# Reading the interface of a minibinder for an Aphidomorpha protein

The binder covers a mostly helical surface, with both charged and nonpolar side chains, on a CSN8/PSMD8/EIF3K domain-containing protein from Aphidomorpha. Every structure here, and every gain, loss or tie, is a computational estimate rather than a measurement.

Target sequence: MPSQNMISEPLDVSFVIEELENDEIQEGCLTAEQYTKLFSAYLYTNELCAAKFLWRRVPEPVKADPELHKVWSIGKALWTKHYTQAYELIDCKWSSVLEPIMVAIKRRIQQDTLKFISMHYENIQLDKFQTFMGVDKEQAERIVESEGWTCRNGYVLPIAINEPDLGLGGSQEILDRLVTLSSFTSYIEN

Starting binder, 63 residues: MTAEEELERFERQFKLFLNSPSLPEEVASDPEAAELWERFRAAKDVEEKIAIAIALMEKLPWD

Predicted starting complex, target first:
Amino acid sequence: MPSQNMISEPLDVSFVIEELENDEIQEGCLTAEQYTKLFSAYLYTNELCAAKFLWRRVPEPVKADPELHKVWSIGKALWTKHYTQAYELIDCKWSSVLEPIMVAIKRRIQQDTLKFISMHYENIQLDKFQTFMGVDKEQAERIVESEGWTCRNGYVLPIAINEPDLGLGGSQEILDRLVTLSSFTSYIEN
Amino acid sequence: MTAEEELERFERQFKLFLNSPSLPEEVASDPEAAELWERFRAAKDVEEKIAIAIALMEKLPWD
């Protein structure tokens, strides 16, 4: 029994997305449980465009499912930049099936946000950093220390990261506009 | 992810949306959305495809 695994990705999210999308194509619709998994997977992969289209195609009676609606509310909060609300929803009690992916979603959002802050701020107020990261003061200070950043006089001073590697995907600047419309950690949107 | 991969994802997502039996009638019969989709499929330029994808997304409010 492989009990030596520390923390690992709870699922292969790409496989889950492909499987569920194929199932929807074959069946014409999914169950509330399947839609919830798919929506959660889109949140993890930061595919809010896909999540937006998914919500628009979910049958109205199915939208009433409490867990599905709660996952959608996370997406809506991220889309509208209500980060405190998004973190509160992610930190709710979830079913055993969803809890691991909610933990993974939070970690991915935090990593993206940390990168965003390092690229766009020479300094940021500690309380604003806490809000963006969804953490208390002690956690914020631990993150700052682990990143090698400085915290002084109530301000966090990031170590600047090089500009995003726009060459990785060719047309990255153009892509960033599309991503801005569909991403909760938009680097361009004000 | 590359711009081409993102556009492939968008195309797949929009096809899923259009083929859904729960597609709202106002979207299903919107001639502007239909024209944008035709232009998206015909376009070869990445920047043009992205601009059309953005226009399609803006026609679809969250709620």

Each mutant is made from the baseline, the best design so far, and compared with it. Mutations always name binder residues.

## 1. Q13E

Is the Q13E mutant predicted to bind less well than the baseline?

Prediction: Yes, far less well. In helix 1, Q13 hydrogen-bonds to target E21 and Y42 and touches A50 and F53. The mutant cannot be placed reliably, plausibly because its new negative charge faces target E21.

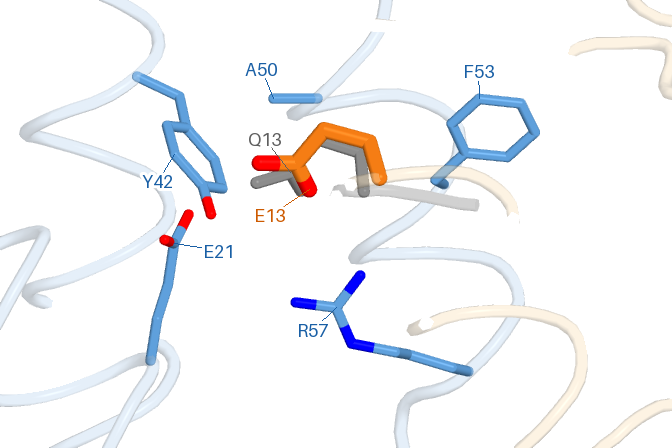
Q13E near target E21, Y42, A50 and F53, with the old side chain gray, the new one orange and target residues blue. These views use one predicted model apiece and draw its polar contacts as dashes; the text goes by what most predictions agree on, which may be fewer bonds.

## 2. A3P

Does A3P help or hurt?

Prediction: Neither. Near the start of helix 1, alanine grazes target L175. Proline sits more closely against it, to no evident benefit.

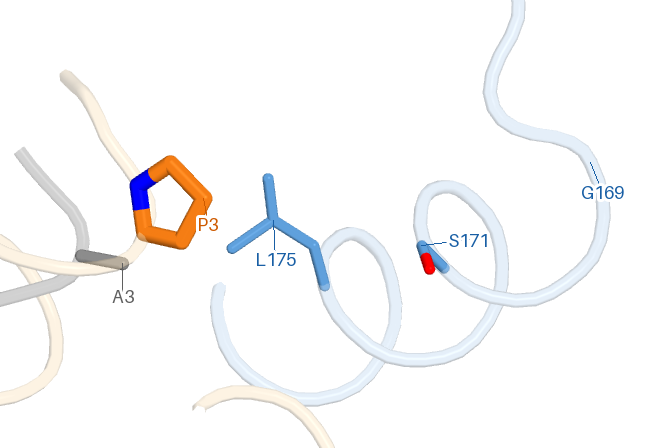
A3P near target G169, S171 and L175.

## 3. V46Y

Does V46Y compromise modelled recognition of the target?

Prediction: No, recognition is essentially unaffected. Neither side chain at this helix 4 position keeps a steady hold on the target, although binder M57 loses touch with target F53.

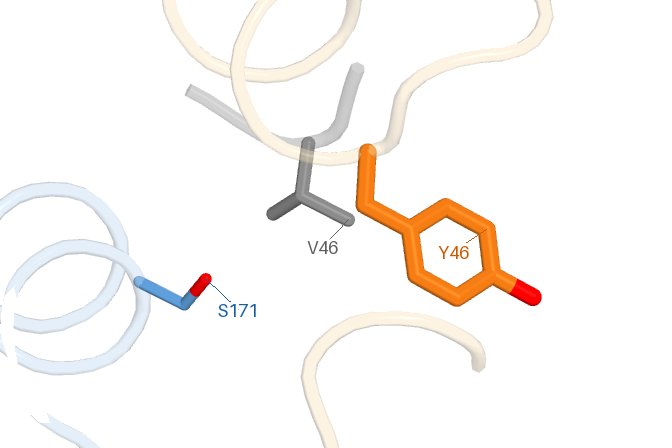
V46Y near target S171.

## 4. S20D

What would you expect if S20D were applied to the binder?

Prediction: Expect weaker binding, likely. Loop residue S20 lies against target R57 and hydrogen-bonds to its backbone. The mutant's placement is uncertain; aspartate may be unable to replace the small hydroxyl, despite the nearby positive charge.

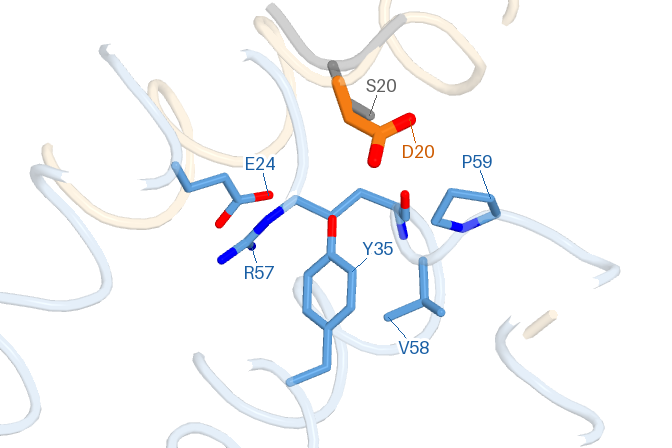
S20D, laid onto the baseline's pose, near target E24, R57 and P59.

## 5. R12E/F17R

Is the R12E/F17R mutant expected to lose affinity?

Prediction: Yes, a great deal. In helix 1, R12 forms a salt bridge with target E21 and a hydrogen bond with N22, while F17 rests on target F53 and R56. No dependable pose emerges. Either mutation could bring like charges together.

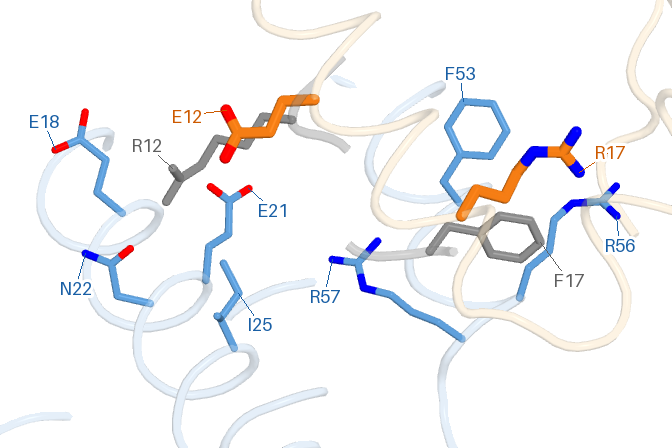
R12E/F17R near target E21, N22, F53 and R56.

## 6. Q13E/S22D

Is Q13E/S22D predicted to strengthen or weaken binding?

Prediction: To weaken it greatly, leaving no trustworthy pose. Loop residue S22 only brushes target residues R56 to P59. Q13E is already very damaging alone, and S22D fails to rescue it.

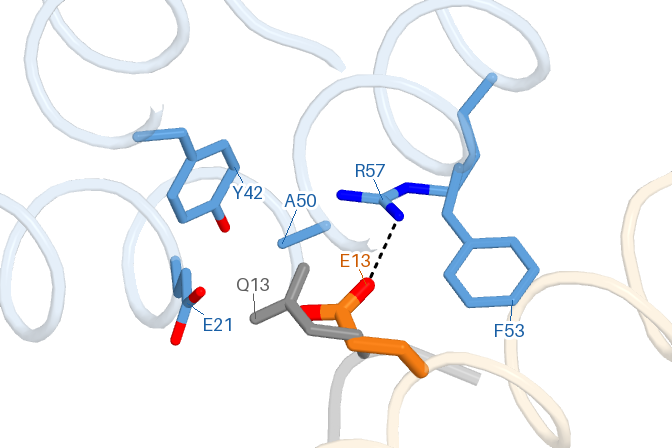
Q13E in the double mutant, near target E21, Y42 and F53.

## 7. F10V/E47L

Is the F10V/E47L mutant predicted to bind less well than the baseline?

Prediction: Yes, less well, and its pose is uncertain. Binder F10, in helix 1, covers target C49 and F53; binder E47, in helix 4, meets target I174. Valine may underfill the aromatic site, but the two effects cannot be separated.

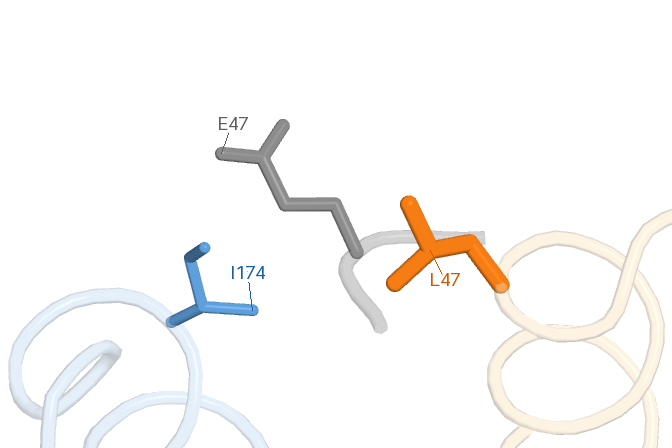
E47L, laid onto the baseline's pose, near target I174.

## 8. R12I/V27M

Does R12I/V27M help or hurt?

Prediction: Neither. I12 gives up arginine's salt bridge to target E21 and hydrogen bond to N22, suggesting that these are dispensable here. In helix 2, V27 only skims target R56, and methionine finds no lasting contact.

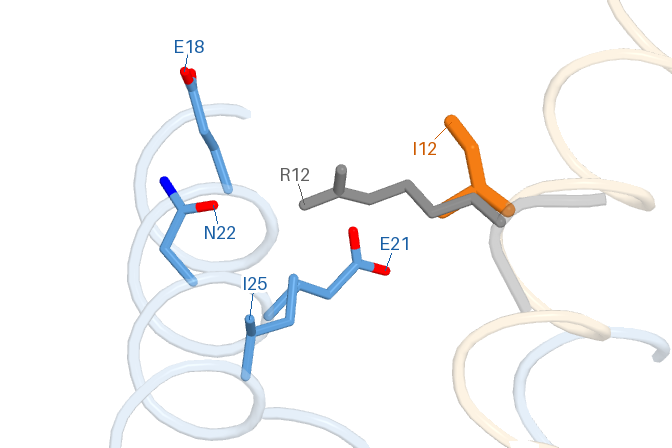
R12I near target E18, E21, N22 and I25.

## 9. L16I/M57N

Does L16I/M57N compromise modelled recognition of the target?

Prediction: No, recognition improves greatly. In helix 1, I16 keeps leucine's contacts with target E21, I25 and R57. In helix 4, N57 gives up methionine's contacts with target F53, L181 and S182, retains C49 and the backbone hydrogen bond to K52, and adds another hydrogen bond to K52.

Binder F17 also reaches target R57. The added polar bond may contribute, but neither mutation is tested alone. This mutant becomes the baseline.

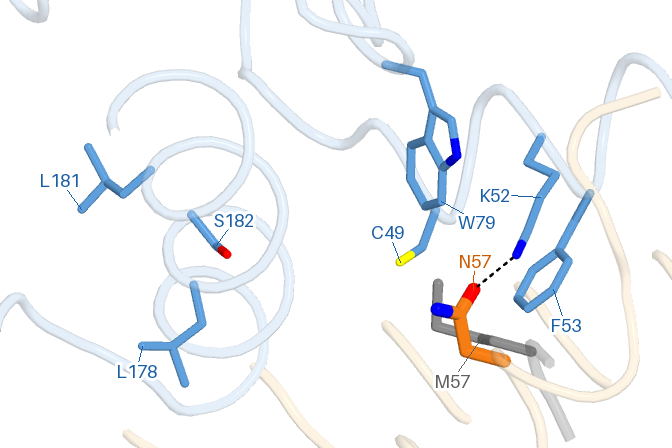
M57N near target C49, K52, F53 and L181.

## 10. T2Q/W62N

What would you expect if T2Q/W62N were applied to the binder?

Prediction: Expect much weaker binding. Near the N-terminus, Q2 gains a contact with target L175. In the C-terminal loop, W62 nestles among target K52, W72, G75 and W79, whereas asparagine holds on to nothing. Losing the large ring is the likelier cause. The salt bridge from binder E26 to target R56 also disappears.

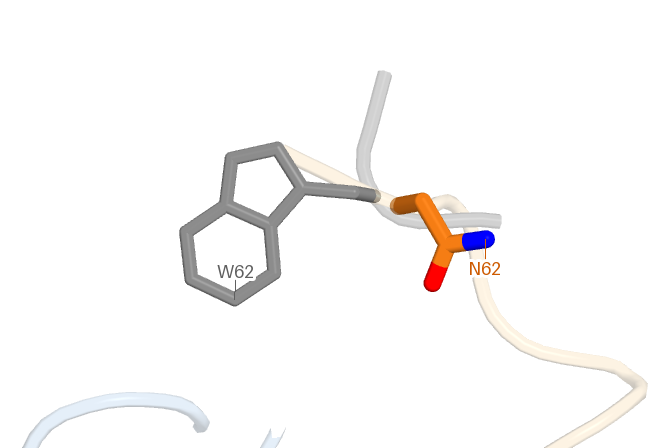
W62N, with the old binder laid onto the new pose and no target residue close enough to draw.

## 11. E6R

Is the E6R mutant expected to lose affinity?

Prediction: No, it gains affinity. Neither side chain at this helix 1 position touches the target steadily in this comparison, so contacts do not explain the gain. Longer-range attraction to the acidic target is one possibility. E6R joins the baseline.

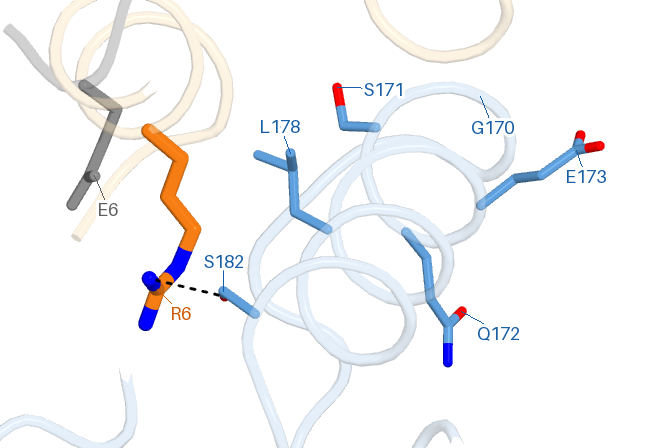
E6R near target S171, E173 and L178.

## 12. P21G

Is P21G predicted to strengthen or weaken binding?

Prediction: To weaken it greatly. Loop residue P21 leans on target G28. Glycine loses that contact, and binder S22 parts from target P59. Replacing a rigid residue with a flexible one probably loosens the loop.

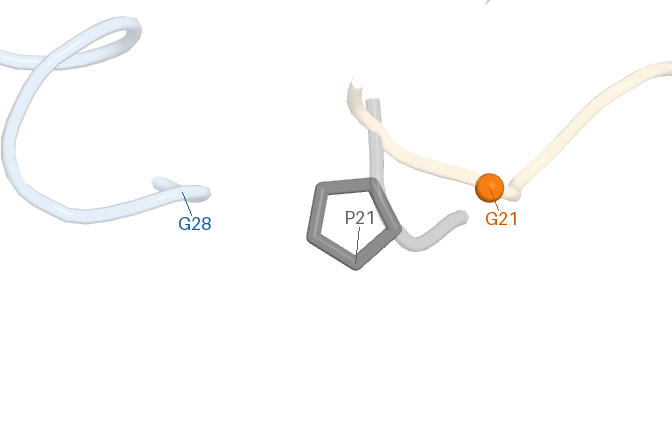
P21G near target G28.

## 13. Q13A/P61Q

Is the Q13A/P61Q mutant predicted to bind less well than the baseline?

Prediction: No, it binds better. In this baseline, Q13 hydrogen-bonds to target E47 and touches A50; alanine keeps only A50. Loop residue Q61 preserves proline's backbone hydrogen bond to target R56.

Elsewhere, binder M1, F10 and I16 gain contacts with target E47, C49 and E24, respectively. Position 13 apparently can do without a polar side chain, though neither mutation can claim the gain alone. Both join the baseline.

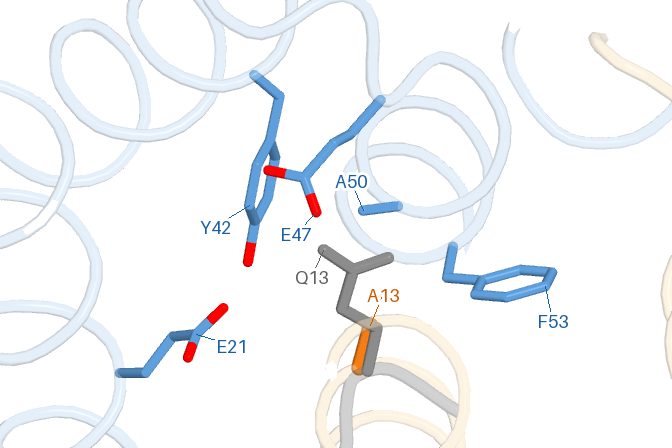
Q13A near target E21, Y42, E47 and A50.

## 14. F10L/F14I

Does F10L/F14I help or hurt?

Prediction: It hurts badly. In helix 1, L10 still meets target C49 and F53, and I14 still meets F53. Yet the pose shifts, and binder R9 loses its salt bridge to target E21. Smaller aliphatic side chains may seat the helix less well than aromatic rings.

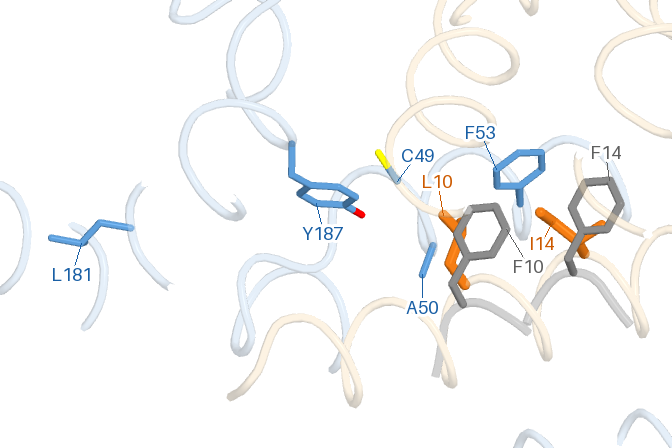
F10L/F14I near target C49, A50, F53 and L181.

## 15. R12K/E26R

Does R12K/E26R compromise modelled recognition of the target?

Prediction: Yes, severely. K12 retains arginine's bonds to target E21 and N22. In helix 2, however, E26R replaces a salt bridge to target R56 with neighboring positive charges. Since position 12 tolerates isoleucine in mutant 8, this repulsion is the likelier cause.

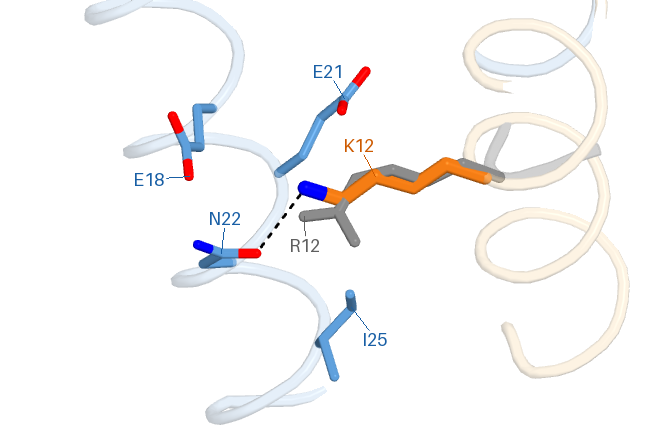
R12K near target E18, E21 and N22.

## 16. F14L/L60E

What would you expect if F14L/L60E were applied to the binder?

Prediction: Expect much weaker binding. L14 still touches target F53. In the C-terminal loop, E60 gains salt bridges to target K52 and R56 but loses leucine's F53 contact and backbone hydrogen bond to K52. Hydrogen bonds from binder N57 and Q61 vanish too. The new charge pairs seem not to offset these losses, though either mutation could be responsible.

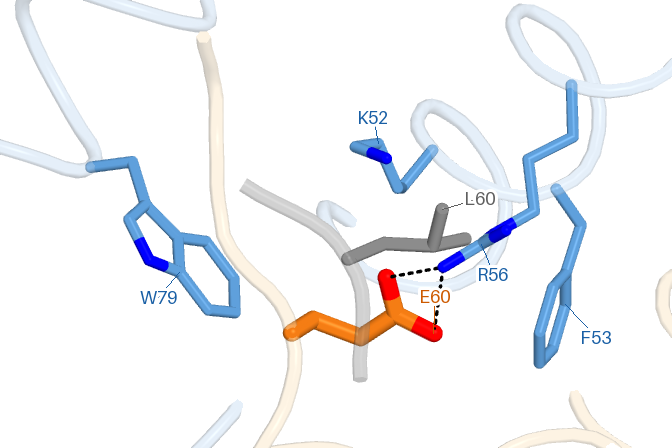
L60E, with the old binder laid onto the new pose, near target K52, F53 and R56.

## What the target wants

The best design carries E6R/Q13A/L16I/M57N/P61Q. It is predicted to bind far better than the starting binder, with a confidently modelled interface.

Final binder: MTAEERLERFERAFKIFLNSPSLPEEVASDPEAAELWERFRAAKDVEEKIAIAIALNEKLQWD

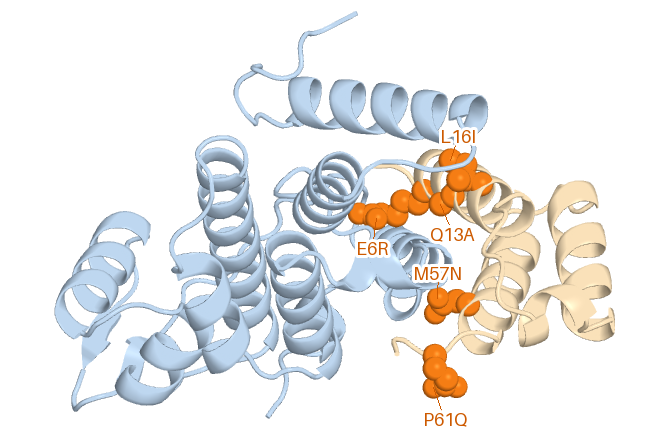
The final complex, with the target pale blue, the binder pale orange and side chains that differ from the start as orange spheres.

The predictions favor nonpolar cover for target F53, supplied by binder F10, F14, F17 and L60, and a large ring at binder position 62 beside target W72 and W79. These preferences come from paired mutations, so individual contributions remain uncertain.

Around that core, they favor an acidic binder residue 26 opposite target R56, asparagine at 57 bonding to target K52, and isoleucine at 16 against target I25. Single mutations support the binder's R6, S20 and rigid P21. Binder positions 3, 12, 27 and 46 tolerate some change, and alanine suits 13.

The predictions argue against glutamate at binder position 13, aspartate at 20 and glycine at 21 and, less directly, against shrinking the aromatic residues or placing positive charge beside target R56.